# Substitutions in a nanobody designed against the ribonuclease P protein component

The target was the protein component of ribonuclease P from Thermodesulfobacteriaceae, part of the enzyme that matures the 5′ end of transfer RNA. The site comprised a largely hydrophobic face of strands, bordered by loops and by helices bearing phenylalanines and lysines.

Target sequence: MSSLKKEGLSSKERLTLNKDFKRVFKEGKKIWVGRHLLIIYCPNQLGLRRLGLVVSGKIGKAVERNKVKRLLRELFRKNKELFPEGVDLIMIPHPNLKNLSYGELLELVRKNLSSGRNRNLNAEKTFA

Starting nanobody sequence: EVQLVESGGGLVQAGGSLRLSCVASGIGASVDAAAWYRQPPGNERDWVATIAGSMKLYADSVKGRFTVSRDNAKNTLYLQMNSLEPEDTATYYCWDYYDNIWGQGTLVTVSS

Predicted complex (target, then binder):
């Protein structure tokens, strides 16, 4: 019924402001996904997940960059429950990400986020 | 096997300037998503600046004095440091977000 909204990527779910990117780069937890993708995330106090992408020209021409952007947005959109609630995320793909299928990427992300989520289930990190 | 090599550190008087360089080499080397950190004597590494795509982001303590830049053709990251203060004394490291690799560091000493 409401799966489209759960899997959608509305403007409110996009990270756009430099100050928000700065906070995530400065304070965010970093998770490397098999040397293909870096995910950095940080609590935002907004009650929803927001996604920012950093896709360089070294990935390739516009067609290649747009394919990578679509892949990462689809990953986020369809798998929001893999990510902690109320975080801003930045995804930084390595140029070799284009060598992975969606299924391969999803499997690697699940493995690496499970490790990070296990740490987040321990509540001892309530202080800065 | 990407490697990062910093250079440009040295001794400088307060109010002075230095330009640090970080050359990335090896297959797949890139400075498109890279950062500068610094480690003051006896302290932890602190984030200084990030360049990622077209974004340039700075720690509050260096904003307005330091400028990060890059030359993609040379795979080189730069940190222009102006109006240096004794508190800027540290070993400066570049860091590659893609490969999670640090350089060996370059020492900057700012004397009063």
């Amino acid at each position: 019924m409401s799966s489209l909204k759960k899997e959608g990527l509305s403007s409110k779910e996009r990270l756009t402001l430099n100050k928000d990117f700065k906070r995530v780069f400065k304070e965010g937890k970093k998770i490397w996904v098999g040397r293909h993708l870096l995910i950095i995330y940080c609590p935002n106090q907004l009650g929803l997940r927001r996604l920012g992408l950093v896709v360089s020209g070294k990935i390739g021409k516009a067609v290649e960059r747009n394919k990578v952007k679509r892949l990462l947005r689809e990953l986020f959109r369809k798998n929001k429950e893999l990510f902690p609630e109320g975080v801003d995320l930045i995804m930084i793909p390595h140029p070799n990400l284009k060598n992975l299928s969606y299924g391969e990427l999803l499997e690697l992300v699940r493995k690496n986020l499970s490790s990070g989520r296990n740490r987040n289930l321990n509540a001892e990190k309530t202080f800065a | 096997e990407v490697q990062l090599v910093e250079s440009g550190g040295g001794l400088v008087q307060a109010g002075g300037s230095l330009r640090l360089s970080c050359v990335a080499s090896g297959i797949g080397a890139s400075v498109d998503a890279a950062a500068w950190y610094r480690q003051p004597p006896g302290n932890e590494r602190d984030w200084v600046a990030t360049i990622a795509g077209s974004m340039k982001l700075y720690a509050d303590s260096v904003k307005g004095r330091f400028t990060v830049s890059r030359d993609n053709a040379k795979n080189t990251l730069y940190l222009q440091m102006n109006s240096l203060e004794p508190e800027d004394t540290a070993t400066y490291y570049c860091w590659d977000y893609y490969d999670n690799i640090w350089g060996q560091g370059t020492l900057v000493t700012v004397s009063s």

Nothing was tested at the bench, and all structures and effects on binding were a model's predictions. Each mutant was made from, and compared with, the current lead, meaning the best design up to that point. Residues were numbered sequentially along each chain, without an antibody numbering scheme.

## 1. Positions 50 and 99

The first mutant combined T to F at position 50 in CDR2 with D to Q at position 99 in CDR3. T50 had rested on target F25, and D99 had made a backbone hydrogen bond to target R35. The model judged the pair less likely to bind. F50 added target V54, but Q99 held no steady contact and binder Y97 lost its backbone bond to target W32. Weaker anchoring of CDR3 may have been responsible, though neither substitution was isolated.

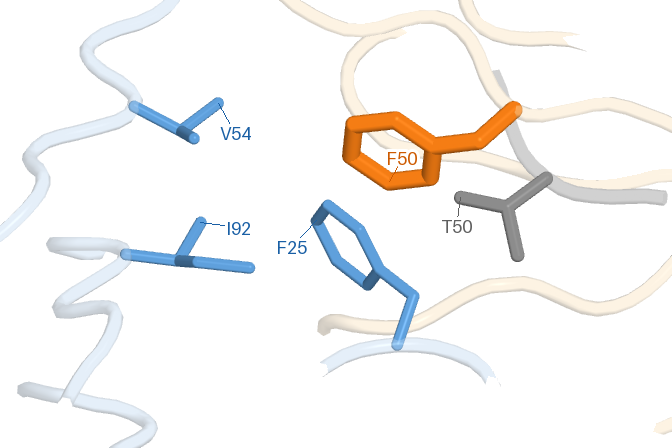
T to F at position 50 beside target F25, V54 and I92, with the old side chain gray, the new one orange and target residues blue. These views use one predicted model apiece and draw its polar contacts as dashes; the description keeps to bonds found in a majority of the models.

## 2. Position 100

N to P at position 100 altered a CDR3 residue lying against target W32. The predicted likelihood of binding hardly moved, and the starting design remained the current lead. Proline kept the contact, suggesting that the amide was dispensable.

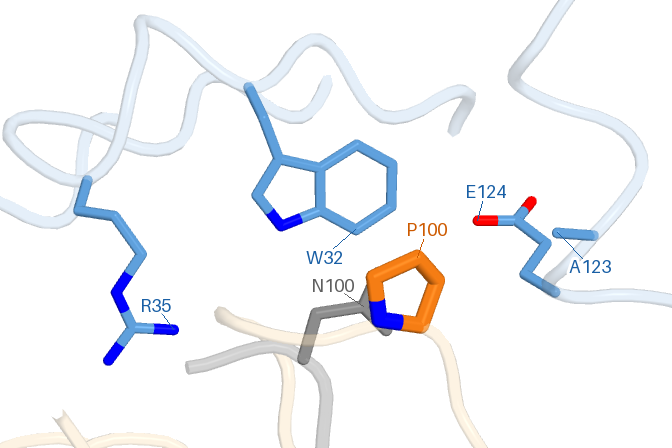
N to P at position 100, with target W32, R35, A123 and E124.

## 3. Positions 52 and 53

A to I at position 52 was paired with G to F at position 53 in CDR2. A52 had touched target F25, while G53 only grazed target V54. By the model, binding was about as likely as before. Both new side chains reached target V54 and I92, and F53 also met V55 and S56. The nanobody shifted, however, so the added bulk may have rearranged the interface without improving its fit.

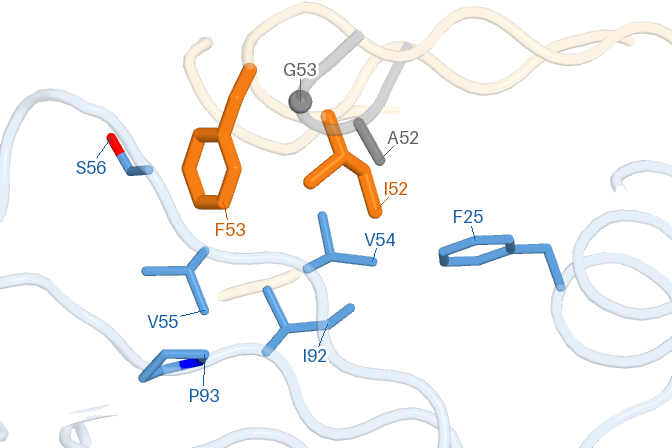
A to I at position 52 and G to F at position 53, with target F25, V54, S56 and I92.

## 4. Position 97

Y to D at position 97 replaced a CDR3 residue that lay against target F25, L38 and I40 and made a backbone bond to W32. This mutant was far less likely to bind in the model. Aspartate scarcely reached the target, probably leaving a hydrophobic patch uncovered while placing a charge beside it.

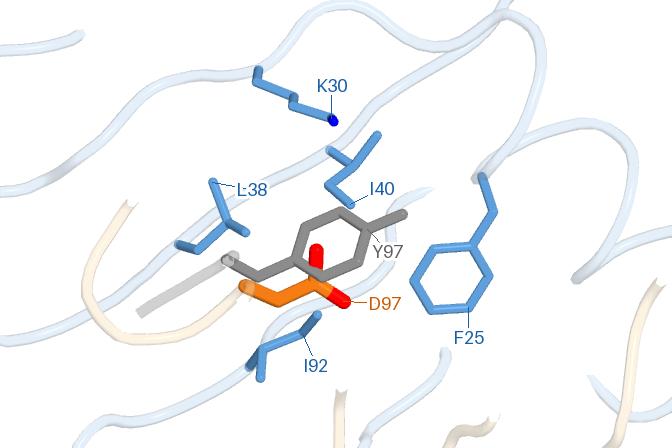
Y to D at position 97, with target F25, L38 and I40.

## 5. Position 99

D to E at position 99 lengthened the acidic residue that had a backbone bond to target R35. The prediction was essentially unchanged. Glutamate formed a salt bridge with that arginine, perhaps worth little because water competes for surface charges.

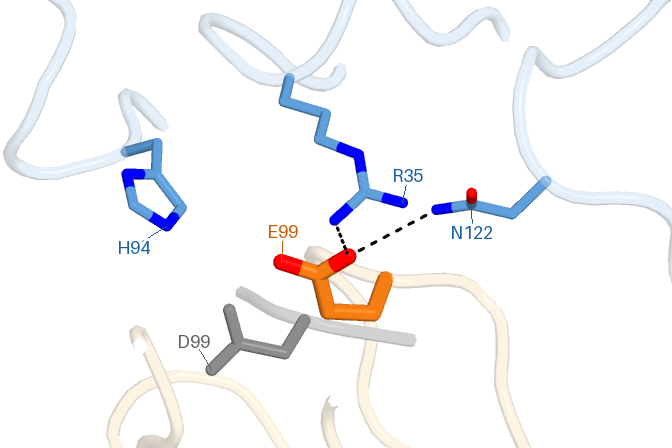
D to E at position 99, with target R35, H94 and N122.

## 6. Positions 32 and 57

D to T at position 32 in CDR1 accompanied L to F at position 57 in CDR2. D32 had hydrogen-bonded to target S56, and L57 had covered target F21, K22 and F25. The model found binding neither more nor less likely. In a shifted pose, T32 touched S56 without the bond and F57 added target N18. A loss and a gain may have cancelled.

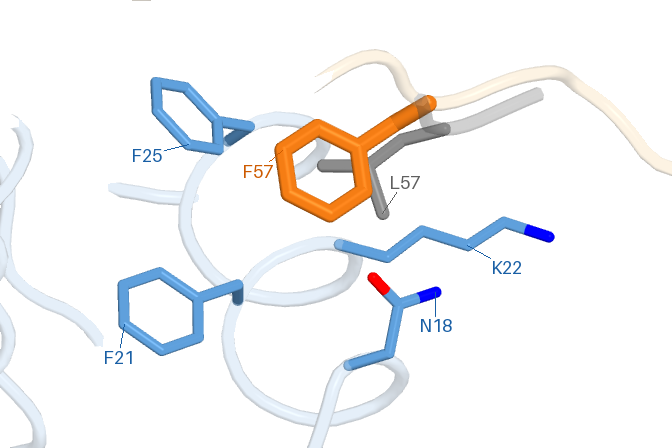
L to F at position 57, with target N18, F21, K22 and F25.

## 7. Position 33

A to V at position 33 enlarged a CDR1 residue that had only brushed target I92. The mutant was more likely to bind, by the model, and became the current lead. Valine settled against I92, its two extra methyl groups plausibly closing a hydrophobic gap. Binder Y98 also exchanged its packing against target P93 for a hydrogen bond to that residue's backbone.

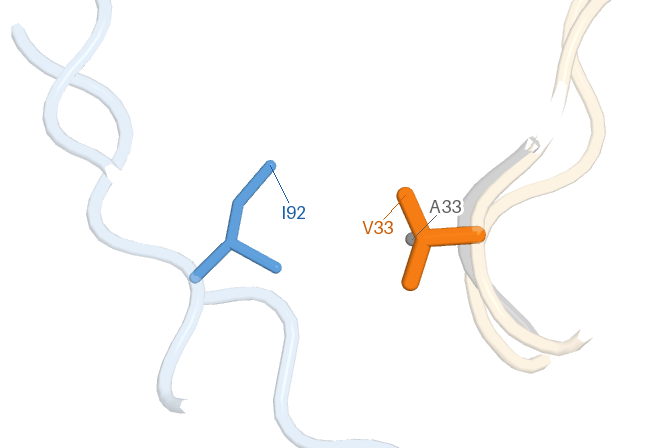
A to V at position 33, with target I92.

## 8. Position 99

D to Y at position 99 changed a residue that had no steady partner in the current lead. Predicted binding stayed about level. Tyrosine lay against target R35 and hydrogen-bonded to target H94, while binder Y97 lost target K30. As with glutamate, new contacts here seemed to bring little net benefit.

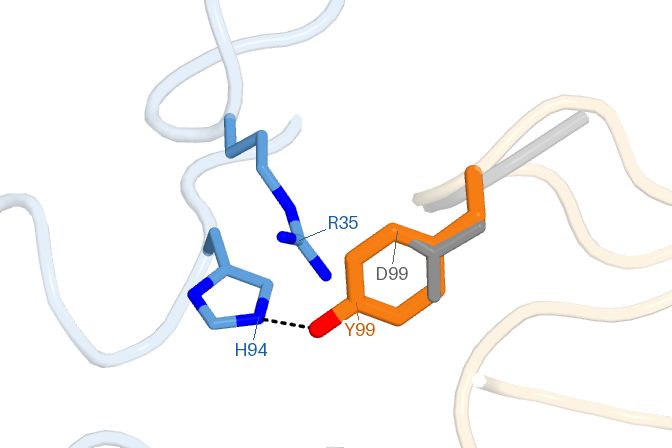
D to Y at position 99, with target R35 and H94.

## 9. Position 33

V to I at position 33 added a carbon to the side chain resting on target I92. The model saw no real difference, so valine stayed. Isoleucine also reached target V54 and S56, but CDR3 lost hydrogen bonds to target W32 and P93 while gaining one to S56. Valine apparently supplied enough bulk already.

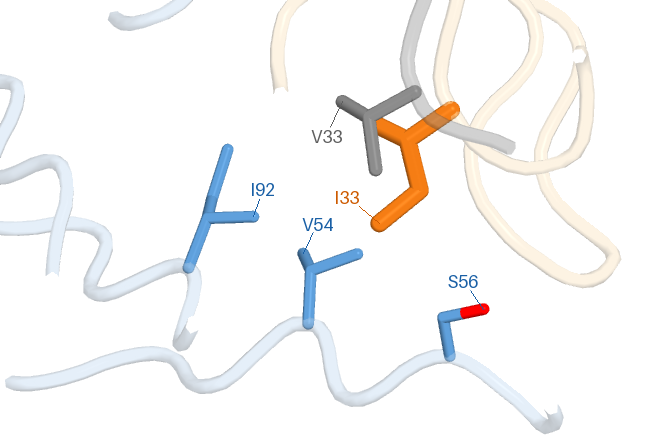
V to I at position 33, with target V54, S56 and I92.

## 10. Position 97

Y to E at position 97 replaced the ring that now contacted target F25, K30, L38 and I40. Binding became less likely in the model. Glutamate retained the backbone bond to target W32 but none of the packing. Together with the aspartate result, this suggested that the patch was ill suited to an acid.

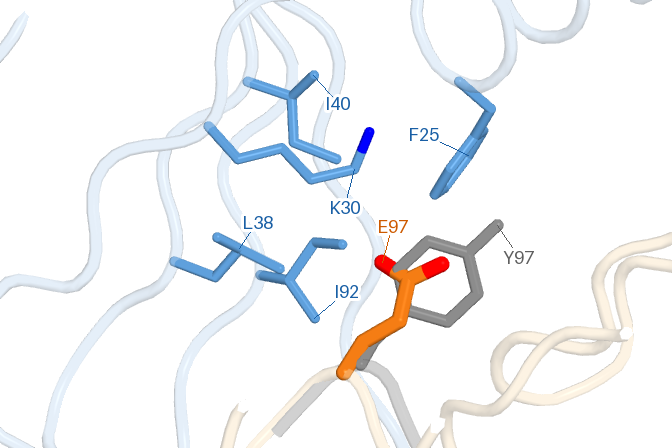
Y to E at position 97, with target F25, K30, L38 and I40.

## 11. Positions 97 and 99

Y to M at position 97 was combined with D to Y at position 99. Y97 had spanned target F25, K30, L38 and I40, whereas D99 had no lasting contact. The model rated this mutant less likely to bind. M97 packed against only F25 and L38, Y99 met target R35 and H94, and binder D32 and A52 both lost packing. Since the substitution at 99 had been neutral alone, methionine was the likelier cause in this setting.

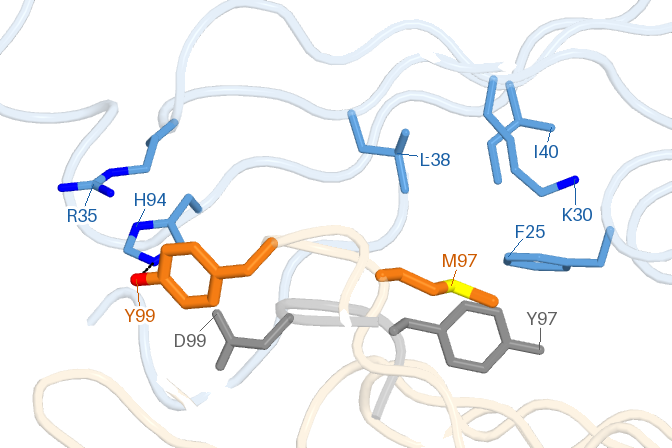
Y to M at position 97 and D to Y at position 99, with target F25, R35, L38 and H94.

## 12. Position 98

Y to G at position 98 removed a CDR3 side chain that touched target H94 and hydrogen-bonded to the backbone of target P93. The computed likelihood of binding held steady. Glycine made almost no contact, but binder D32, V33 and L57 gained target G57, V54 and N18, respectively. Closer seating elsewhere may have compensated for the missing ring.

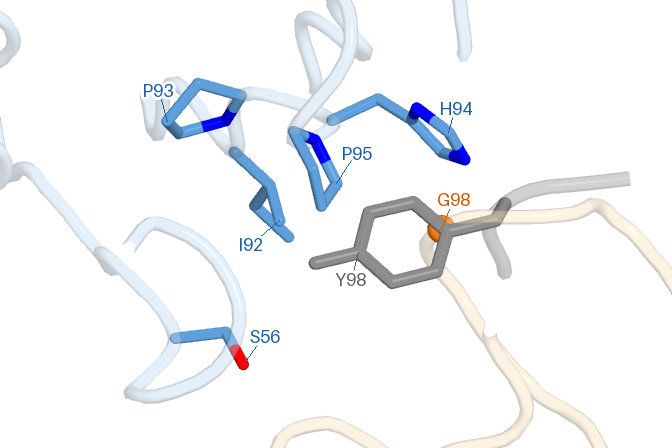
Y to G at position 98, with target S56, P93 and H94.

## 13. Position 32

D to F at position 32 replaced the aspartate that hydrogen-bonded to target S56 and touched target K58. According to the model, the mutant was less likely to bind. Phenylalanine lay against target V54 and S56 without the bond or the lysine contact. This polar edge probably preferred a small polar residue, consistent with the tolerance of threonine in mutant 6.

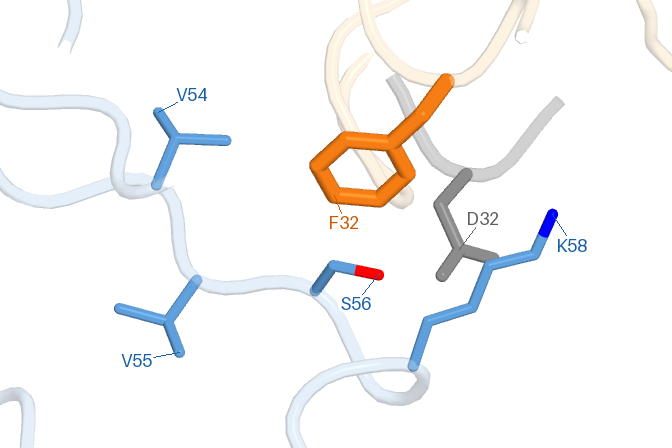
D to F at position 32, with target V54, S56 and K58.

## 14. Position 55

M to R at position 55 introduced a charge where CDR2 met target F21. Binding was predicted to be about equally likely. Arginine kept that contact, presumably through its aliphatic stem, and hydrogen-bonded to target N18 and the backbone of T16. The contacts did not explain why these additions brought no gain.

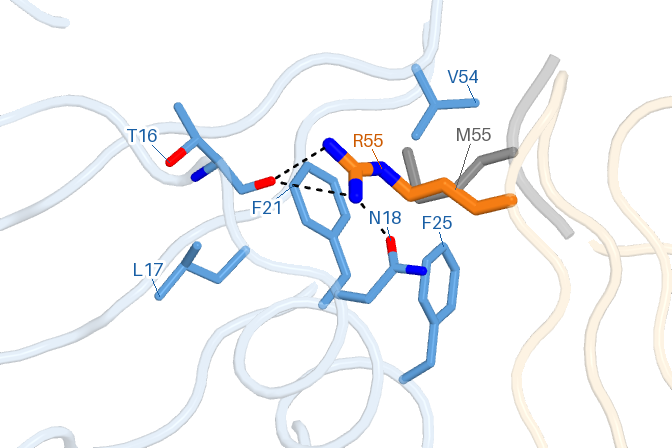
M to R at position 55, with target T16, N18 and F21.

## 15. Position 30

S to E at position 30 extended a CDR1 residue that had just skimmed target K58. The model favored neither design. Glutamate made a salt bridge with the lysine, but binder D32 lost its packing against target S56, possibly offsetting the new ion pair.

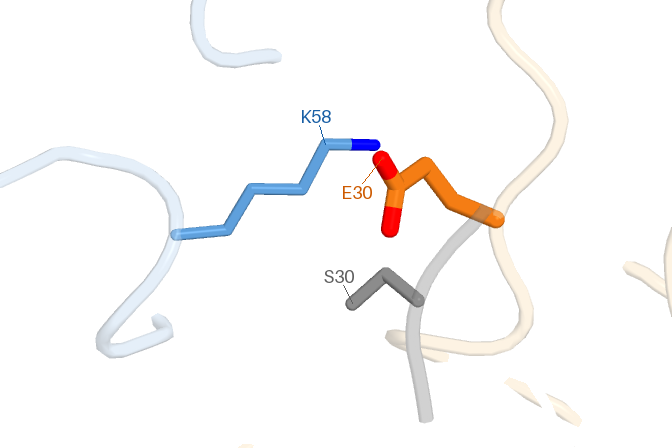
S to E at position 30, with target K58.

## 16. Position 58

Y to K at position 58 changed a CDR2 residue bonded through its backbone to target K22. This left the modelled chance of binding much the same. The bond survived, as might be expected of an interaction that did not involve the side chain.

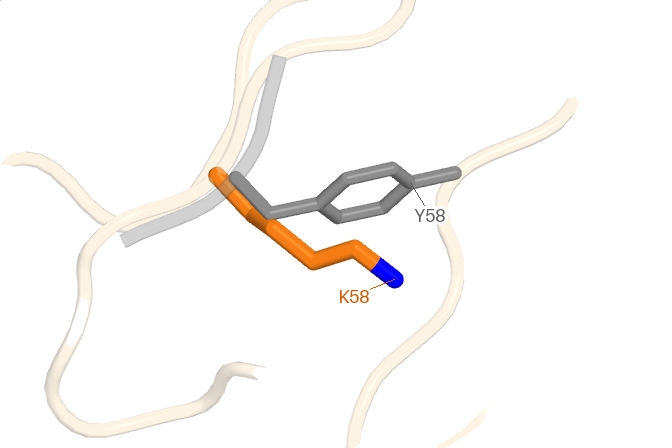
Y to K at position 58, with no target residue near enough to be drawn.

## 17. Positions 97 and 98

Y to M at position 97 was next paired with Y to L at position 98. Y97 had covered target F25, K30, L38 and I40, and Y98 had engaged target P93 and H94. The model found the mutant more likely to bind, and both substitutions joined V33 in the current lead.

M97 lay against target F25 and L38, and L98 against target S56 and H94. CDR1 gained hydrogen bonds from G28 to target K58 and from D32 to target G57, while V33 reached target V54. Two slimmer side chains may have let that loop approach more closely. Methionine's effect seemed to depend on its neighbors, given mutant 11, but leucine was never tried alone.

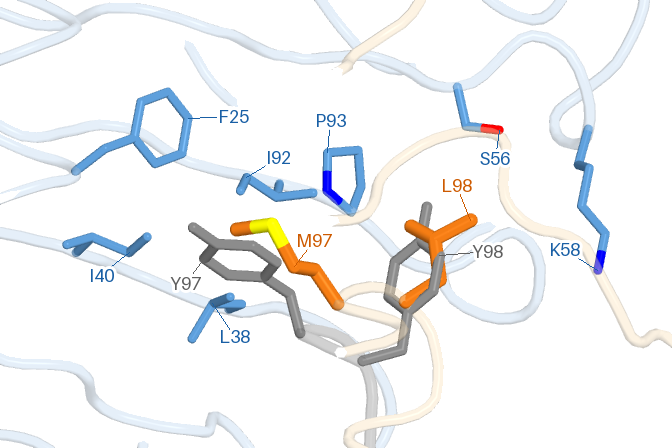
Y to M at position 97 and Y to L at position 98, with target F25, L38, S56 and K58.

## 18. Position 53

G to P at position 53 altered a CDR2 residue with no stable target contact. Binding became more likely, by the model, and proline was carried into the current lead. It rested on target S56, and binder M55 gained target V54. The compact ring may have stiffened the loop and added contact without the bulk introduced in mutant 3.

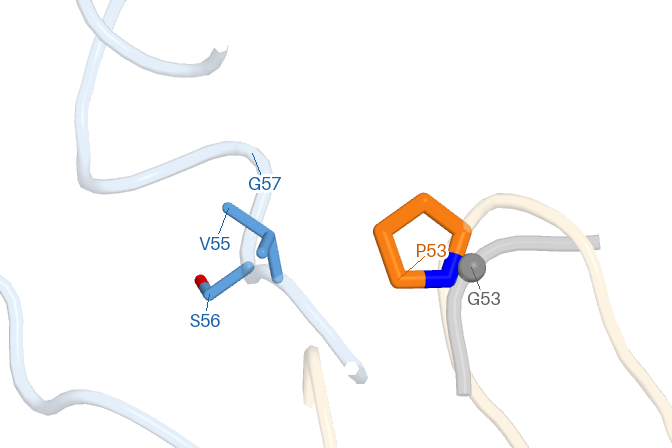
G to P at position 53, with target V55, S56 and G57.

## 19. Position 98

L to F at position 98 placed an aromatic ring where leucine had touched target S56 and H94. The model made this mutant far less likely to bind, and leucine was retained. Phenylalanine kept both partners and added target P93 and P95, while binder D99 lost a hydrogen bond to H94. The rigid ring may have fitted poorly beside binder M97, but the contacts did not account for so large a drop.

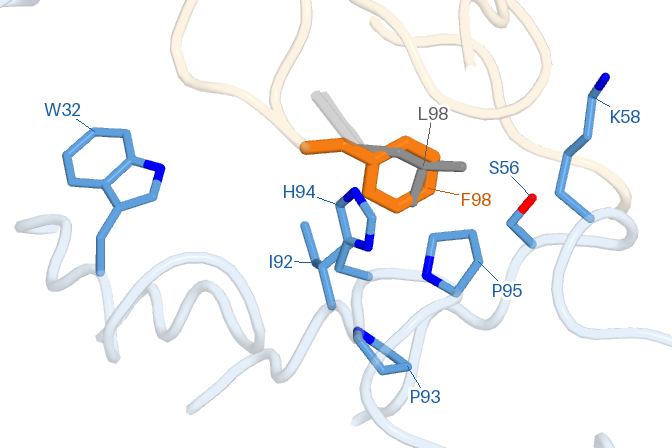
L to F at position 98, with target S56, P93, H94 and P95.

## The final design and the preferences of the site

The best design was mutant 18, carrying A to V at position 33, G to P at position 53, Y to M at position 97 and Y to L at position 98. By the model, it was far more likely to bind than the start, and its interface was predicted with confidence.

Final nanobody sequence: EVQLVESGGGLVQAGGSLRLSCVASGIGASVDVAAWYRQPPGNERDWVATIAPSMKLYADSVKGRFTVSRDNAKNTLYLQMNSLEPEDTATYYCWDMLDNIWGQGTLVTVSS

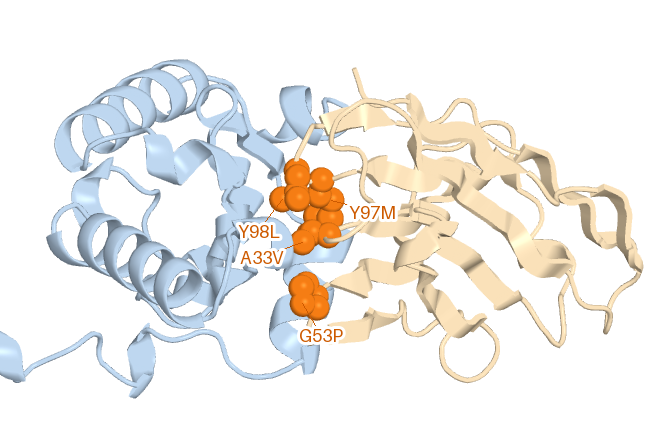
The whole final complex, with the target pale blue, the binder pale orange and side chains that differ from the start shown as orange spheres.

The predictions favored hydrophobic cover over target F21, F25, L38 and V54, supplied by binder V33, W47, T50, M55, L57, W95 and M97. Around this core, binder G28 and D32 hydrogen-bonded to the target segment from S56 to K58. Framework D46 and D60 paired with target K26 and K22, although these acids, like W47 and W95, were never varied.

On the binder, the model preferred a branched aliphatic residue at 33, proline at 53 and a small polar residue at 32. Position 97 called for a side chain able to cover target F25 and L38, with methionine favored when leucine occupied 98. The choices to avoid were acids at 97, phenylalanine at 32, and phenylalanine at 98 beside M97. The substitutions tried singly at 30, 55, 58, 99 and 100 made little difference, even when they added salt bridges or hydrogen bonds. Overall, the predictions favored moderately sized nonpolar side chains that appeared to let the three loops sit on the target together.